The target was an S24/S26 family peptidase from Halioglobus sp., possibly just one domain of it.

Target sequence: MYNAIAAMLQNGESVPVTVTGRCMSPLLREGQRLSVQKRGRYFTGDILVFAAAGGELLVHRYLGPVPTGRLMTKADTAARIDALVSRDHILGRVLSADGIPVTTTVSARARAALQYLRWLAVLLAARIQRHSAFRFPLD

Starting minibinder: DEEDDDDEYGEYKDFFEKLEEFLEDDDDEEFEEKLEEVLKELVIFLIKFLAQLIYGGKVGDENMNDDDYKKFKKAFLAAL

Co-folded model of the target and the binder:
Amino acid sequence: MYNAIAAMLQNGESVPVTVTGRCMSPLLREGQRLSVQKRGRYFTGDILVFAAAGGELLVHRYLGPVPTGRLMTKADTAARIDALVSRDHILGRVLSADGIPVTTTVSARARAALQYLRWLAVLLAARIQRHSAFRFPLD
Amino acid sequence: DEEDDDDEYGEYKDFFEKLEEFLEDDDDEEFEEKLEEVLKELVIFLIKFLAQLIYGGKVGDENMNDDDYKKFKKAFLAAL
């Protein structure tokens, strides 16, 4: 069974995953069965299933890529972004929940994009502020 | 080993390399020139990022594939 799931993912086939917790509430409910498919590329706002550092599966929203080739994700209900995720730990994109297609609204994609771009802007601002080296940091 | 230019990192590689260099550089010598270079790459990155954002919002279904995105991106960049 486990080898069949790995083969399905490698062949681009959908695999089932059960939602735990409320990290993507209200879009996804605890206990829902997700259909998940590995893709060659993901788009900002996609909902991904991935293995966290502790080995548990998480279902979070993709925000964007980072320089180390990892991906930035965040639970919709969380204030902070996740630890960065290696692409190899991503099972895939969520396609449906309980047989009903899961689509990302324009506003959800835009919000994800703004969160990612804010992160990027903060990185650049911090480096620029360091050039002004002797300014005291805000807060 | 060989990188796949079609994934998230490969698509933005030029920007990310310049960004990393800029973020790690402790030397204030020629800072304005270094900033200008990363900002030029940032503009290119933002155009590409917008393309994938528009594409993802436009299609939003399970049958979307990488070949359709590549065609969209090529057309989007050519329009600029």
């Amino acid at each position: 069974m486990y080898n069949a799931i790995a083969a399905m993912l490698q062949n681009g086939e959908s695999v089932p995953v059960t939602v735990t917790g409320r990290c993507m509430s209200p879009l996804l409910r605890e206990g829902q069965r997700l259909s998940v498919q590995k893709r060659g590329r993901y788009f900002t706002g996609d909902i991904l299933v991935f293995a966290a550092a502790g080995g548990e599966l998480l279902v979070h929203r993709y925000l964007g890529p980072v320089p180390t080739g990892r991906l930035m994700t965040k639970a919709d209900t969380a204030a902070r972004i996740d630890a960065l995720v290696s692409r190899d730990h991503i099972l895939g994109r969520v396609l449906s929940a309980d047989g009903i297609p899961v689509t990302t609204t324009v506003s959800a994609r835009a919000r994800a994009a703004l969160q990612y771009l804010r992160w990027l802007a903060v990185l650049l601002a911090a480096r620029i502020q360091r050039h002004s080296a002797f300014r005291f940091p805000l807060d | 080993d060989e990188e796949d230019d079609d994934d998230e990192y490969g698509e933005y590689k030029d920007f990310f390399e310049k960004l990393e260099e800029f973020l790690e550089d402790d030397d204030d010598e020629e800072f304005e020139e270094k900033l200008e270079e990363v900002l030029k790459e940032l503009v290119i990155f933002l155009i590409k990022f917008l393309a994938q954002l528009i594409y993802g919002g436009k299609v939003g279904d399970e049958n979307m594939n990488d070949d359709d995105y590549k065609k969209f991106k090529k057309a989007f960049l050519a329009a600029l």

All structures and effects on binding here were computed, so they are presumably reasonable guesses rather than measurements.

## Mutant 1

Judged against the starting design, D6K, F31Y and D61N conferred improved predicted binding. The binder's loop residue Asp61 had only grazed the target, whereas Asn61 hydrogen-bonded to target Arg39, Arg93 and the backbone of Leu95 and Val102. Binder Tyr31 kept target Arg127 and His131 but lost Ile128, and Lys6 stayed peripheral. Removing the charge at 61 may have helped, though no mutation was tested alone. This became the working design.

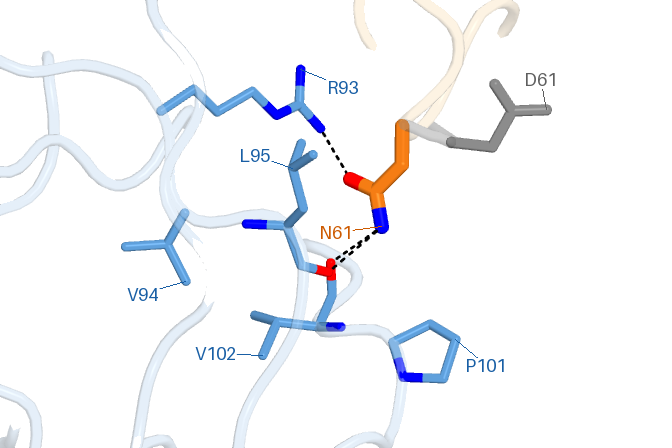
D61N near target Arg93, Leu95 and Val102, with the old side chain gray, the new one orange and target residues blue. In every panel, a dashed line is a polar contact in that particular model; the text goes by what most predictions agree on, which may be fewer bonds.

## Mutant 2

Q52W, L53I and Y69W made for a far worse predicted binder than the working design. In the binder's second helix, Gln52 had hydrogen-bonded to target Thr44; tryptophan lost those bonds and lay against target Arg41 and Phe43. Binder Ile53 hardly reached leucine's former partners, and Trp69 had no stable contact.

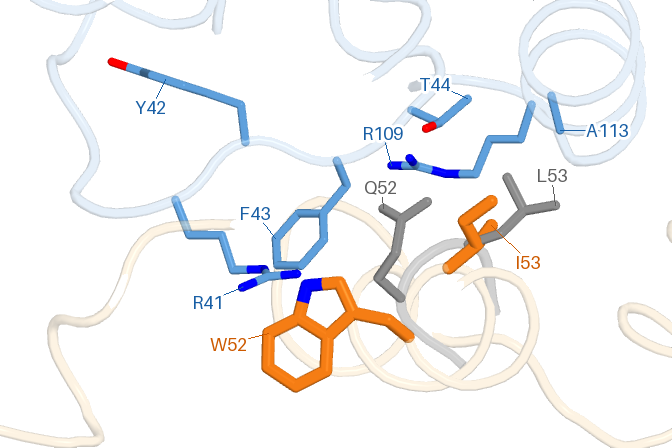
Q52W and L53I beside target Phe43, Thr44 and Arg109.

## Mutant 3

F22Q, G60E and N63D were predicted to make the design bind far worse. Phe22, in the binder's first helix, had rested on target Leu124, Arg127 and Ile128, a largely greasy surface that glutamine probably suits poorly. The mutant could not be placed reliably, leaving its contacts unknown.

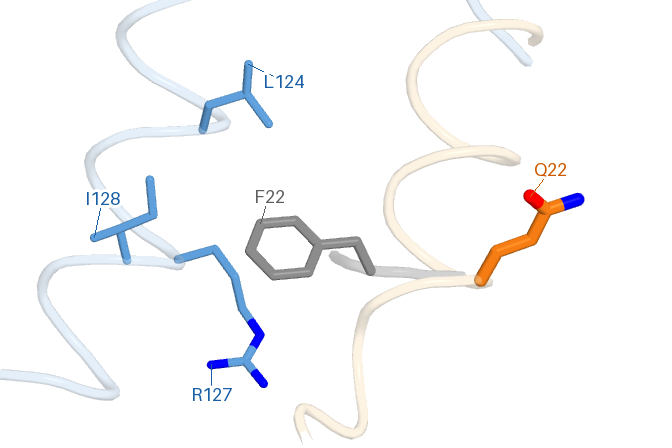
F22Q overlaid on the earlier pose, by target Leu124, Arg127 and Ile128.

## Mutant 4

The sequence containing Y12M, F22M and G56L was modelled as binding far more loosely, with no trustworthy arrangement on the target. Flexible methionines replaced the rings that had covered target Pro65 and the Leu124 patch, so hydrophobicity alone may not have sufficed. Added bulk at binder position 56 could also have contributed.

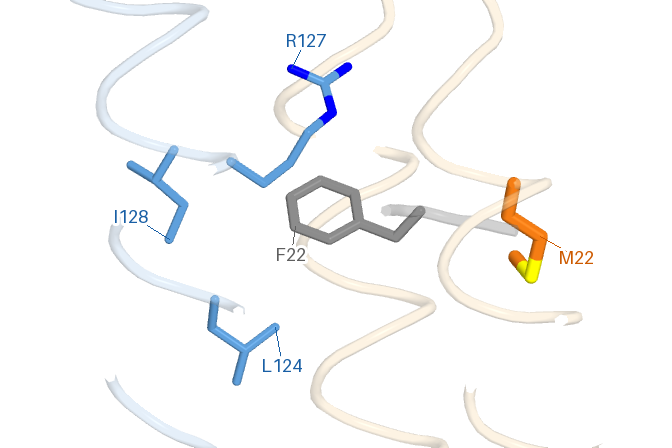
F22M superimposed on the earlier pose, facing target Leu124, Arg127 and Ile128.

## Mutant 5

Relative to the working design, E20K, F22I and Y31T conferred greatly diminished predicted binding. No dependable complex emerged. Two binder aromatics flanking target Arg127 became smaller, beta-branched residues, plausibly costing both packing and helix stability, while the binder's charge beside target Pro67 was reversed.

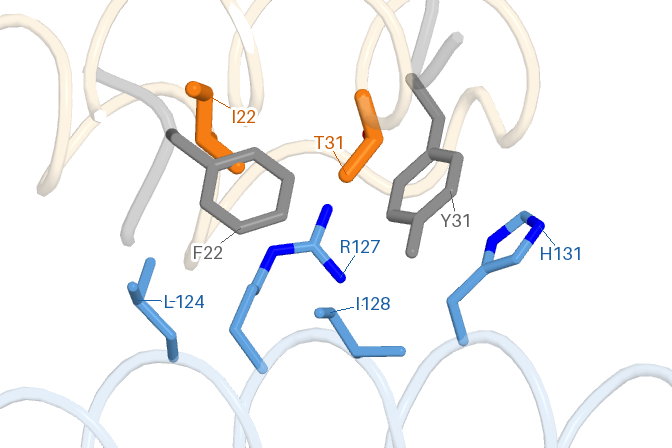
F22I and Y31T laid onto the earlier pose, near target Arg127 and His131.

## Mutant 6

E8D, F15D and N63Y made for a far worse binder in the prediction, and its placement was uncertain. Binder Glu8 had salt-bridged target Arg87 and hydrogen-bonded to the Tyr42 backbone, which the shorter aspartate might not manage. F15D also put a charge where a ring had met target Leu120.

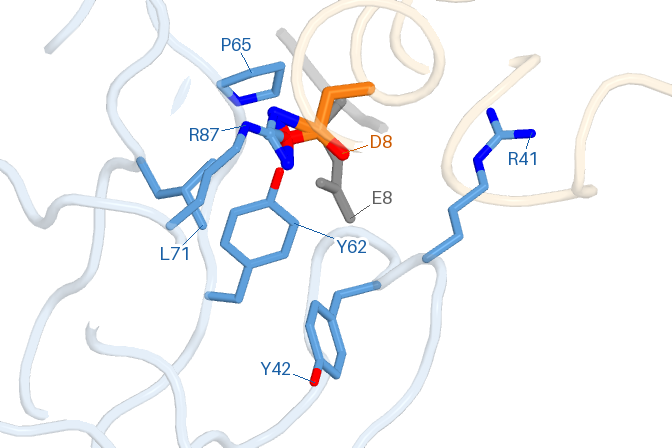
E8D among target Arg41, Tyr42 and Arg87.

## Mutant 7

E20L, L23F and D25I left the design's expected binding about the same. Binder Leu20 still touched target Pro67, Phe23 retained target Leu123 and Arg127, and Ile25 bonded to that arginine through its backbone. These positions seemed tolerant, but the mutations were not kept.

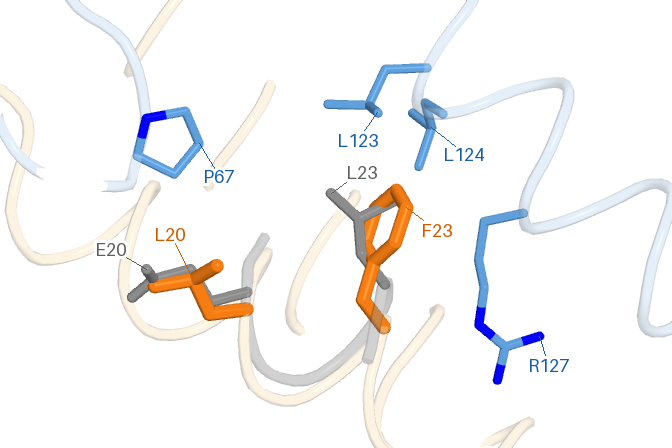
E20L and L23F against target Pro67, Leu123 and Arg127.

## Mutant 8

The sequence containing L23I, L53Y and N63E was predicted to bind far more loosely. Binder Ile23 preserved leucine's contacts, Tyr53 added hydrogen bonds to the target backbone, and Glu63 paired with target Arg93 and Arg109. However, Glu63 also approached the target's negative Asp46, and the binder shifted, losing backbone bonds to target Arg41. Repulsion or tyrosine's bulk may have outweighed the gains.

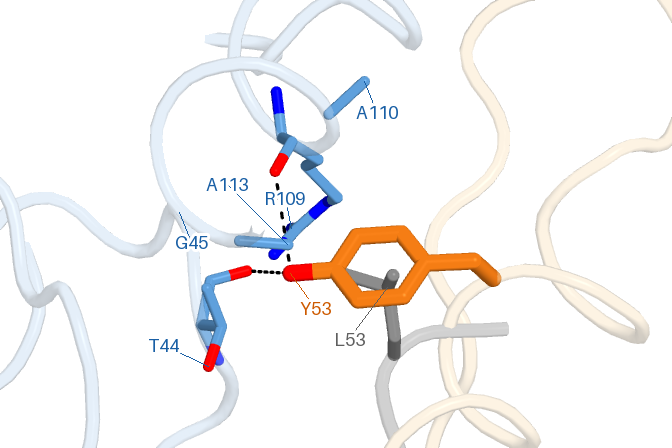
L53Y beside target Thr44, Arg109 and Ala113.

## Mutant 9

Compared with the working design, K6E, Y9L and F16E conferred diminished computed binding. Binder Phe16 had spanned target Pro65, Val66 and Pro67, but glutamate reached only Pro67. Leu9 touched target Arg87 instead of tyrosine's Pro67 and Gly69. Aromatic rings stack well on prolines, which likely explains part of the loss.

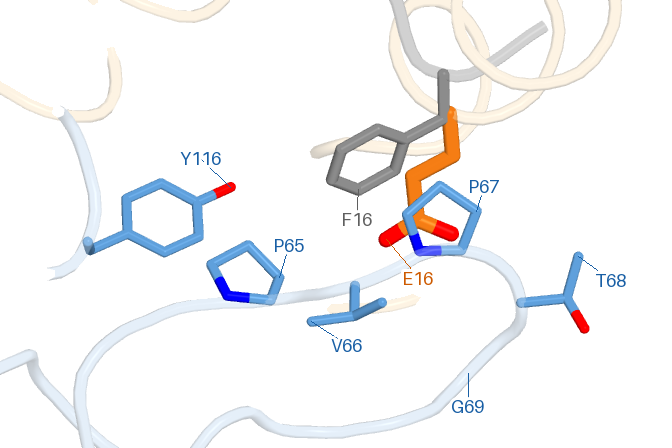
F16E next to target Pro65, Val66 and Pro67.

## Mutant 10

E20H, Y31W and N61G made for an essentially unchanged predicted binder and were not adopted. Binder His20 let go of target Pro67, while Trp31 stayed on target His131. Gly61 made only a backbone bond to target Arg93, suggesting that asparagine's wider network was dispensable or compensated for.

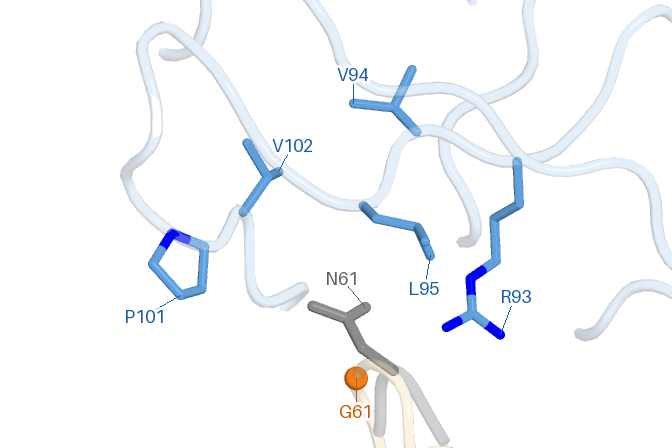
N61G near target Arg93, Leu95 and Val102.

## Mutant 11

D7E, E8Q and L42Y made the design bind far worse in the model. Neutral Gln8 still hydrogen-bonded to target Arg87, but lost the salt bridge and the bond to target Tyr42, so the charge probably mattered. Binder Glu7 came away from target Arg41, while Tyr42 on the binder gained packing against target Leu124.

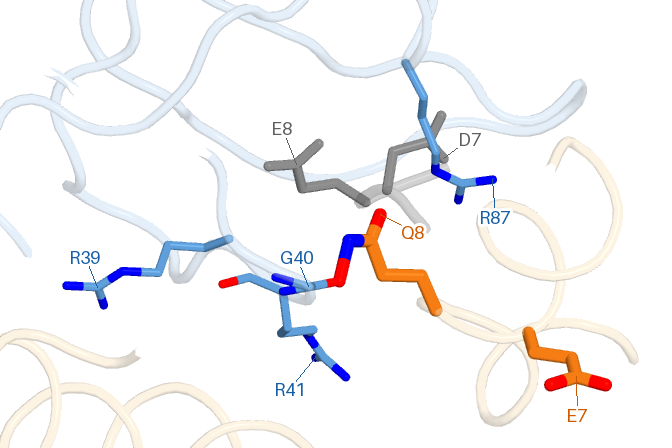
D7E and E8Q near target Arg41 and Arg87, with the old binder laid onto the new pose.

## Mutant 12

The sequence containing E8K, Y12A and L42K was expected to bind far more loosely. No reliable geometry was found. Plausibly, binder Lys8 repelled target Arg87, Ala12 uncovered target Pro65, and Lys42 brought charge near target Leu120 and Leu124.

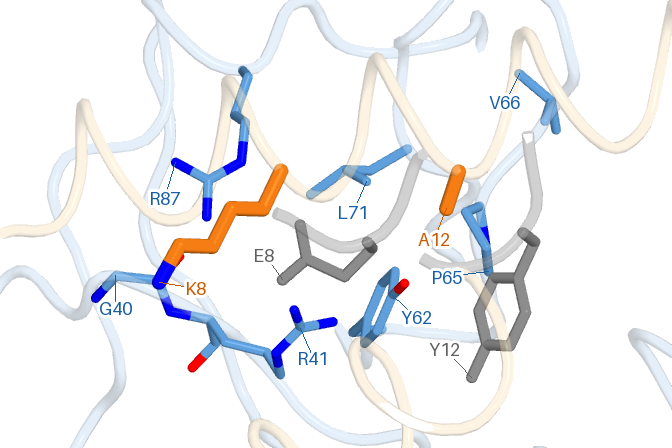
E8K and Y12A overlaid on the earlier pose, by target Arg41, Pro65 and Arg87.

## Mutant 13

Judged against the working design, F16H, D25F and Y69F conferred sharply diminished predicted binding. The smaller, more polar His16 only brushed target Pro67, and Phe25 found no lasting partner. Binder Phe69 lacked tyrosine's contacts with target Arg41 and Phe43. The binder also moved, perhaps because two separate anchors had weakened together.

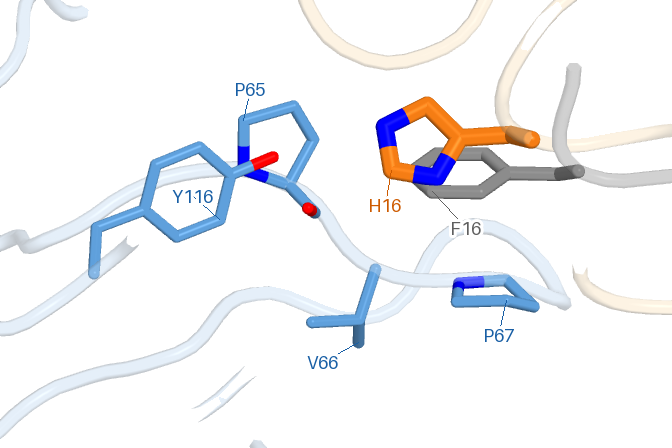
F16H beside target Pro65, Val66 and Pro67.

## Mutant 14

D25M, F45I and G56Q made for a binder of about equal predicted strength, so the working design stood. Shrinking binder Phe45 gave up target Tyr116 and Leu120, while Gln56 reached target Val106 and hydrogen-bonded to Arg109 and the Thr104 backbone. Gain and loss may have cancelled.

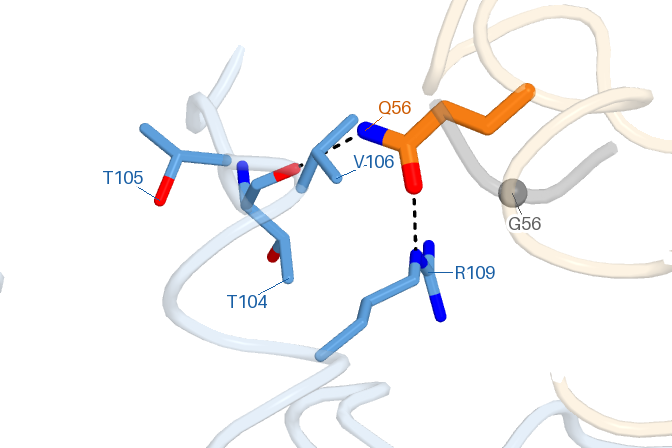
G56Q near target Thr104, Val106 and Arg109, with the old binder superimposed on the new pose.

## Mutant 15

G57Y, N61D and E62D were computed to make the design bind worse. The restored Asp61 formed salt bridges with target Arg93 and Arg109 but sat near Asp46, as binder Glu63 had in mutant 8, again suggesting repulsion. Binder Tyr57 picked up target Val106, while Asp62 lost a backbone bond to target Arg39.

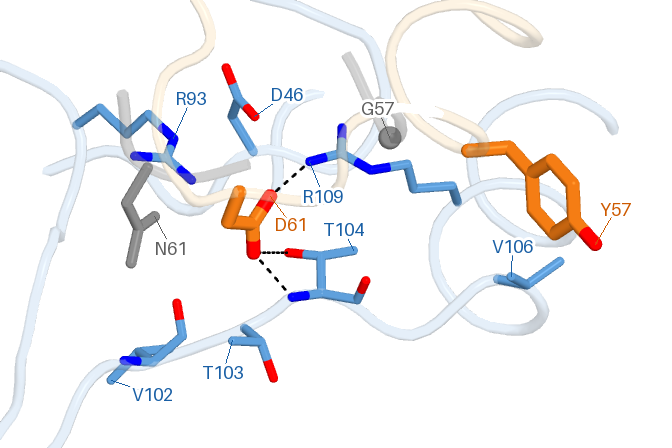
N61D and G57Y among target Asp46, Arg93, Val106 and Arg109.

## Mutant 16

The sequence containing F22D, Y31L and G57Q was predicted to bind far more loosely and had no well-defined placement. Both rings around target Arg127 were gone again, and aspartate probably suited the neighbouring Leu124 and Ile128 poorly.

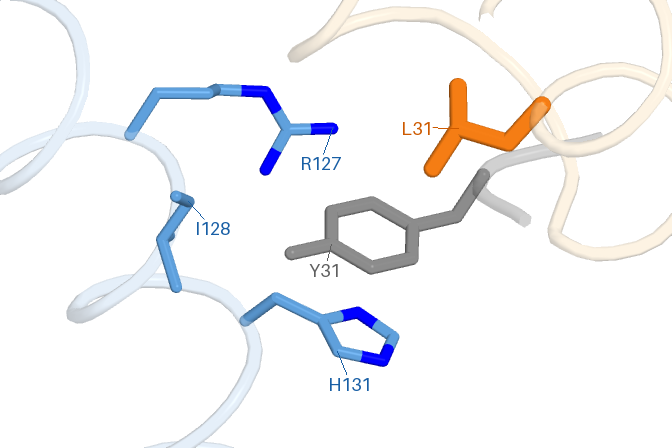
Y31L laid onto the earlier pose, by target Arg127, Ile128 and His131.

## Mutant 17

Against the working design, E8K, D28E and F49W conferred diminished modelled binding. Binder Lys8 held none of glutamate's contacts. Meanwhile, Glu28 gained salt bridges to target Arg127 and Arg130, and Trp49 added target Pro65 to phenylalanine's partners. Those gains may have softened the cost of the charge reversal.

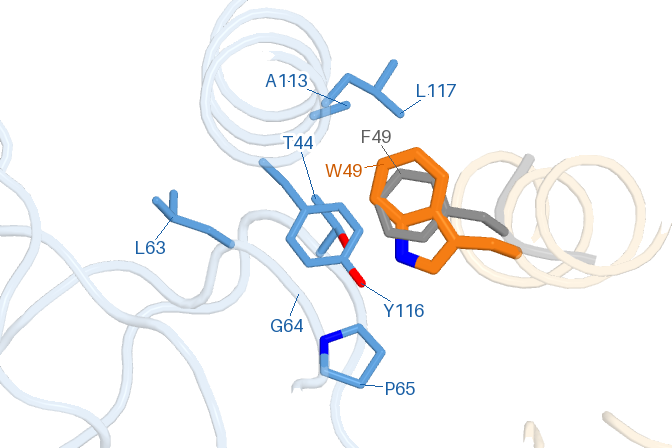
F49W against target Thr44, Pro65, Tyr116 and Leu117.

## Mutant 18

D7N, G56A and G57A made for a better predicted binder and were kept. Binder Asn7 retained the backbone bond to target Arg41 and added packing against Arg87. Ala56 settled onto target Phe43 and Arg109, which glycine had only skimmed, while Ala57 stayed marginal. Alanine favors helices more than glycine does, so it may also have steadied the end of the second helix.

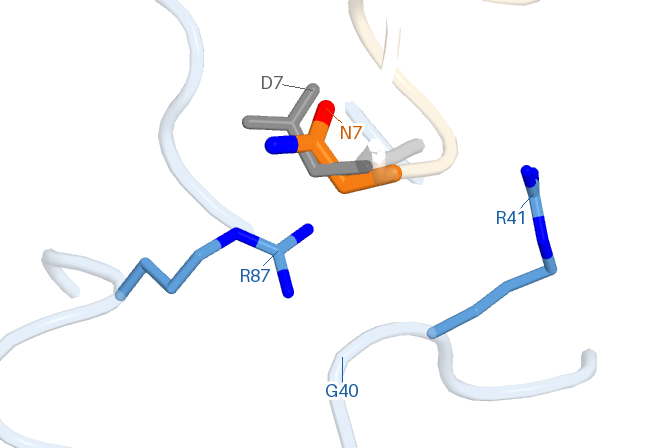
D7N beside target Gly40, Arg41 and Arg87.

## What the predictions favored

The best design was mutant 18, carrying D6K, D7N, F31Y, G56A, G57A and D61N: DEEDDKNEYGEYKDFFEKLEEFLEDDDDEEYEEKLEEVLKELVIFLIKFLAQLIYAAKVGNENMNDDDYKKFKKAFLAAL

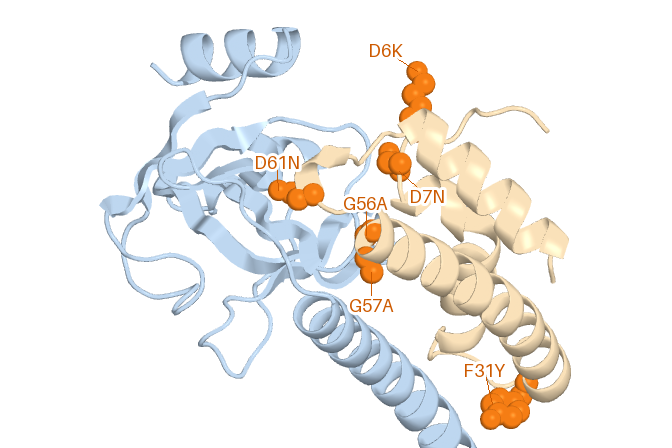
The final complex, with the target pale blue, the binder pale orange and side chains that differ from the start as orange spheres.

Because mutations came in threes, preferences at single positions remain inferences. On the binder's first helix, the predictions favored glutamate at 8 for target Arg87 and Tyr42, aromatics at 9, 12 and 16 over target Pro65 to Pro67, and phenylalanine at 22 against target Leu124, Arg127 and Ile128. Every mutant replacing Glu8, Phe16 or Phe22 fared worse.

Further along the binder, they favored Gln52 and Leu53 at target Thr44, Phe49 against target Tyr116 and Leu117, Tyr69 at target Arg41 and Phe43, and an aromatic at 31 near target His131. Alanines at 56 and 57 and neutral residues at 7 and 61 accompanied the gains, while positions 20, 23, 25 and 45 tolerated some change.

The changes to avoid were stripping rings from the first helix, putting charge on hydrophobic patches, and placing acids at binder positions 61 or 63 near target Asp46. Extra salt bridges did not rescue predicted binding when established contacts were lost.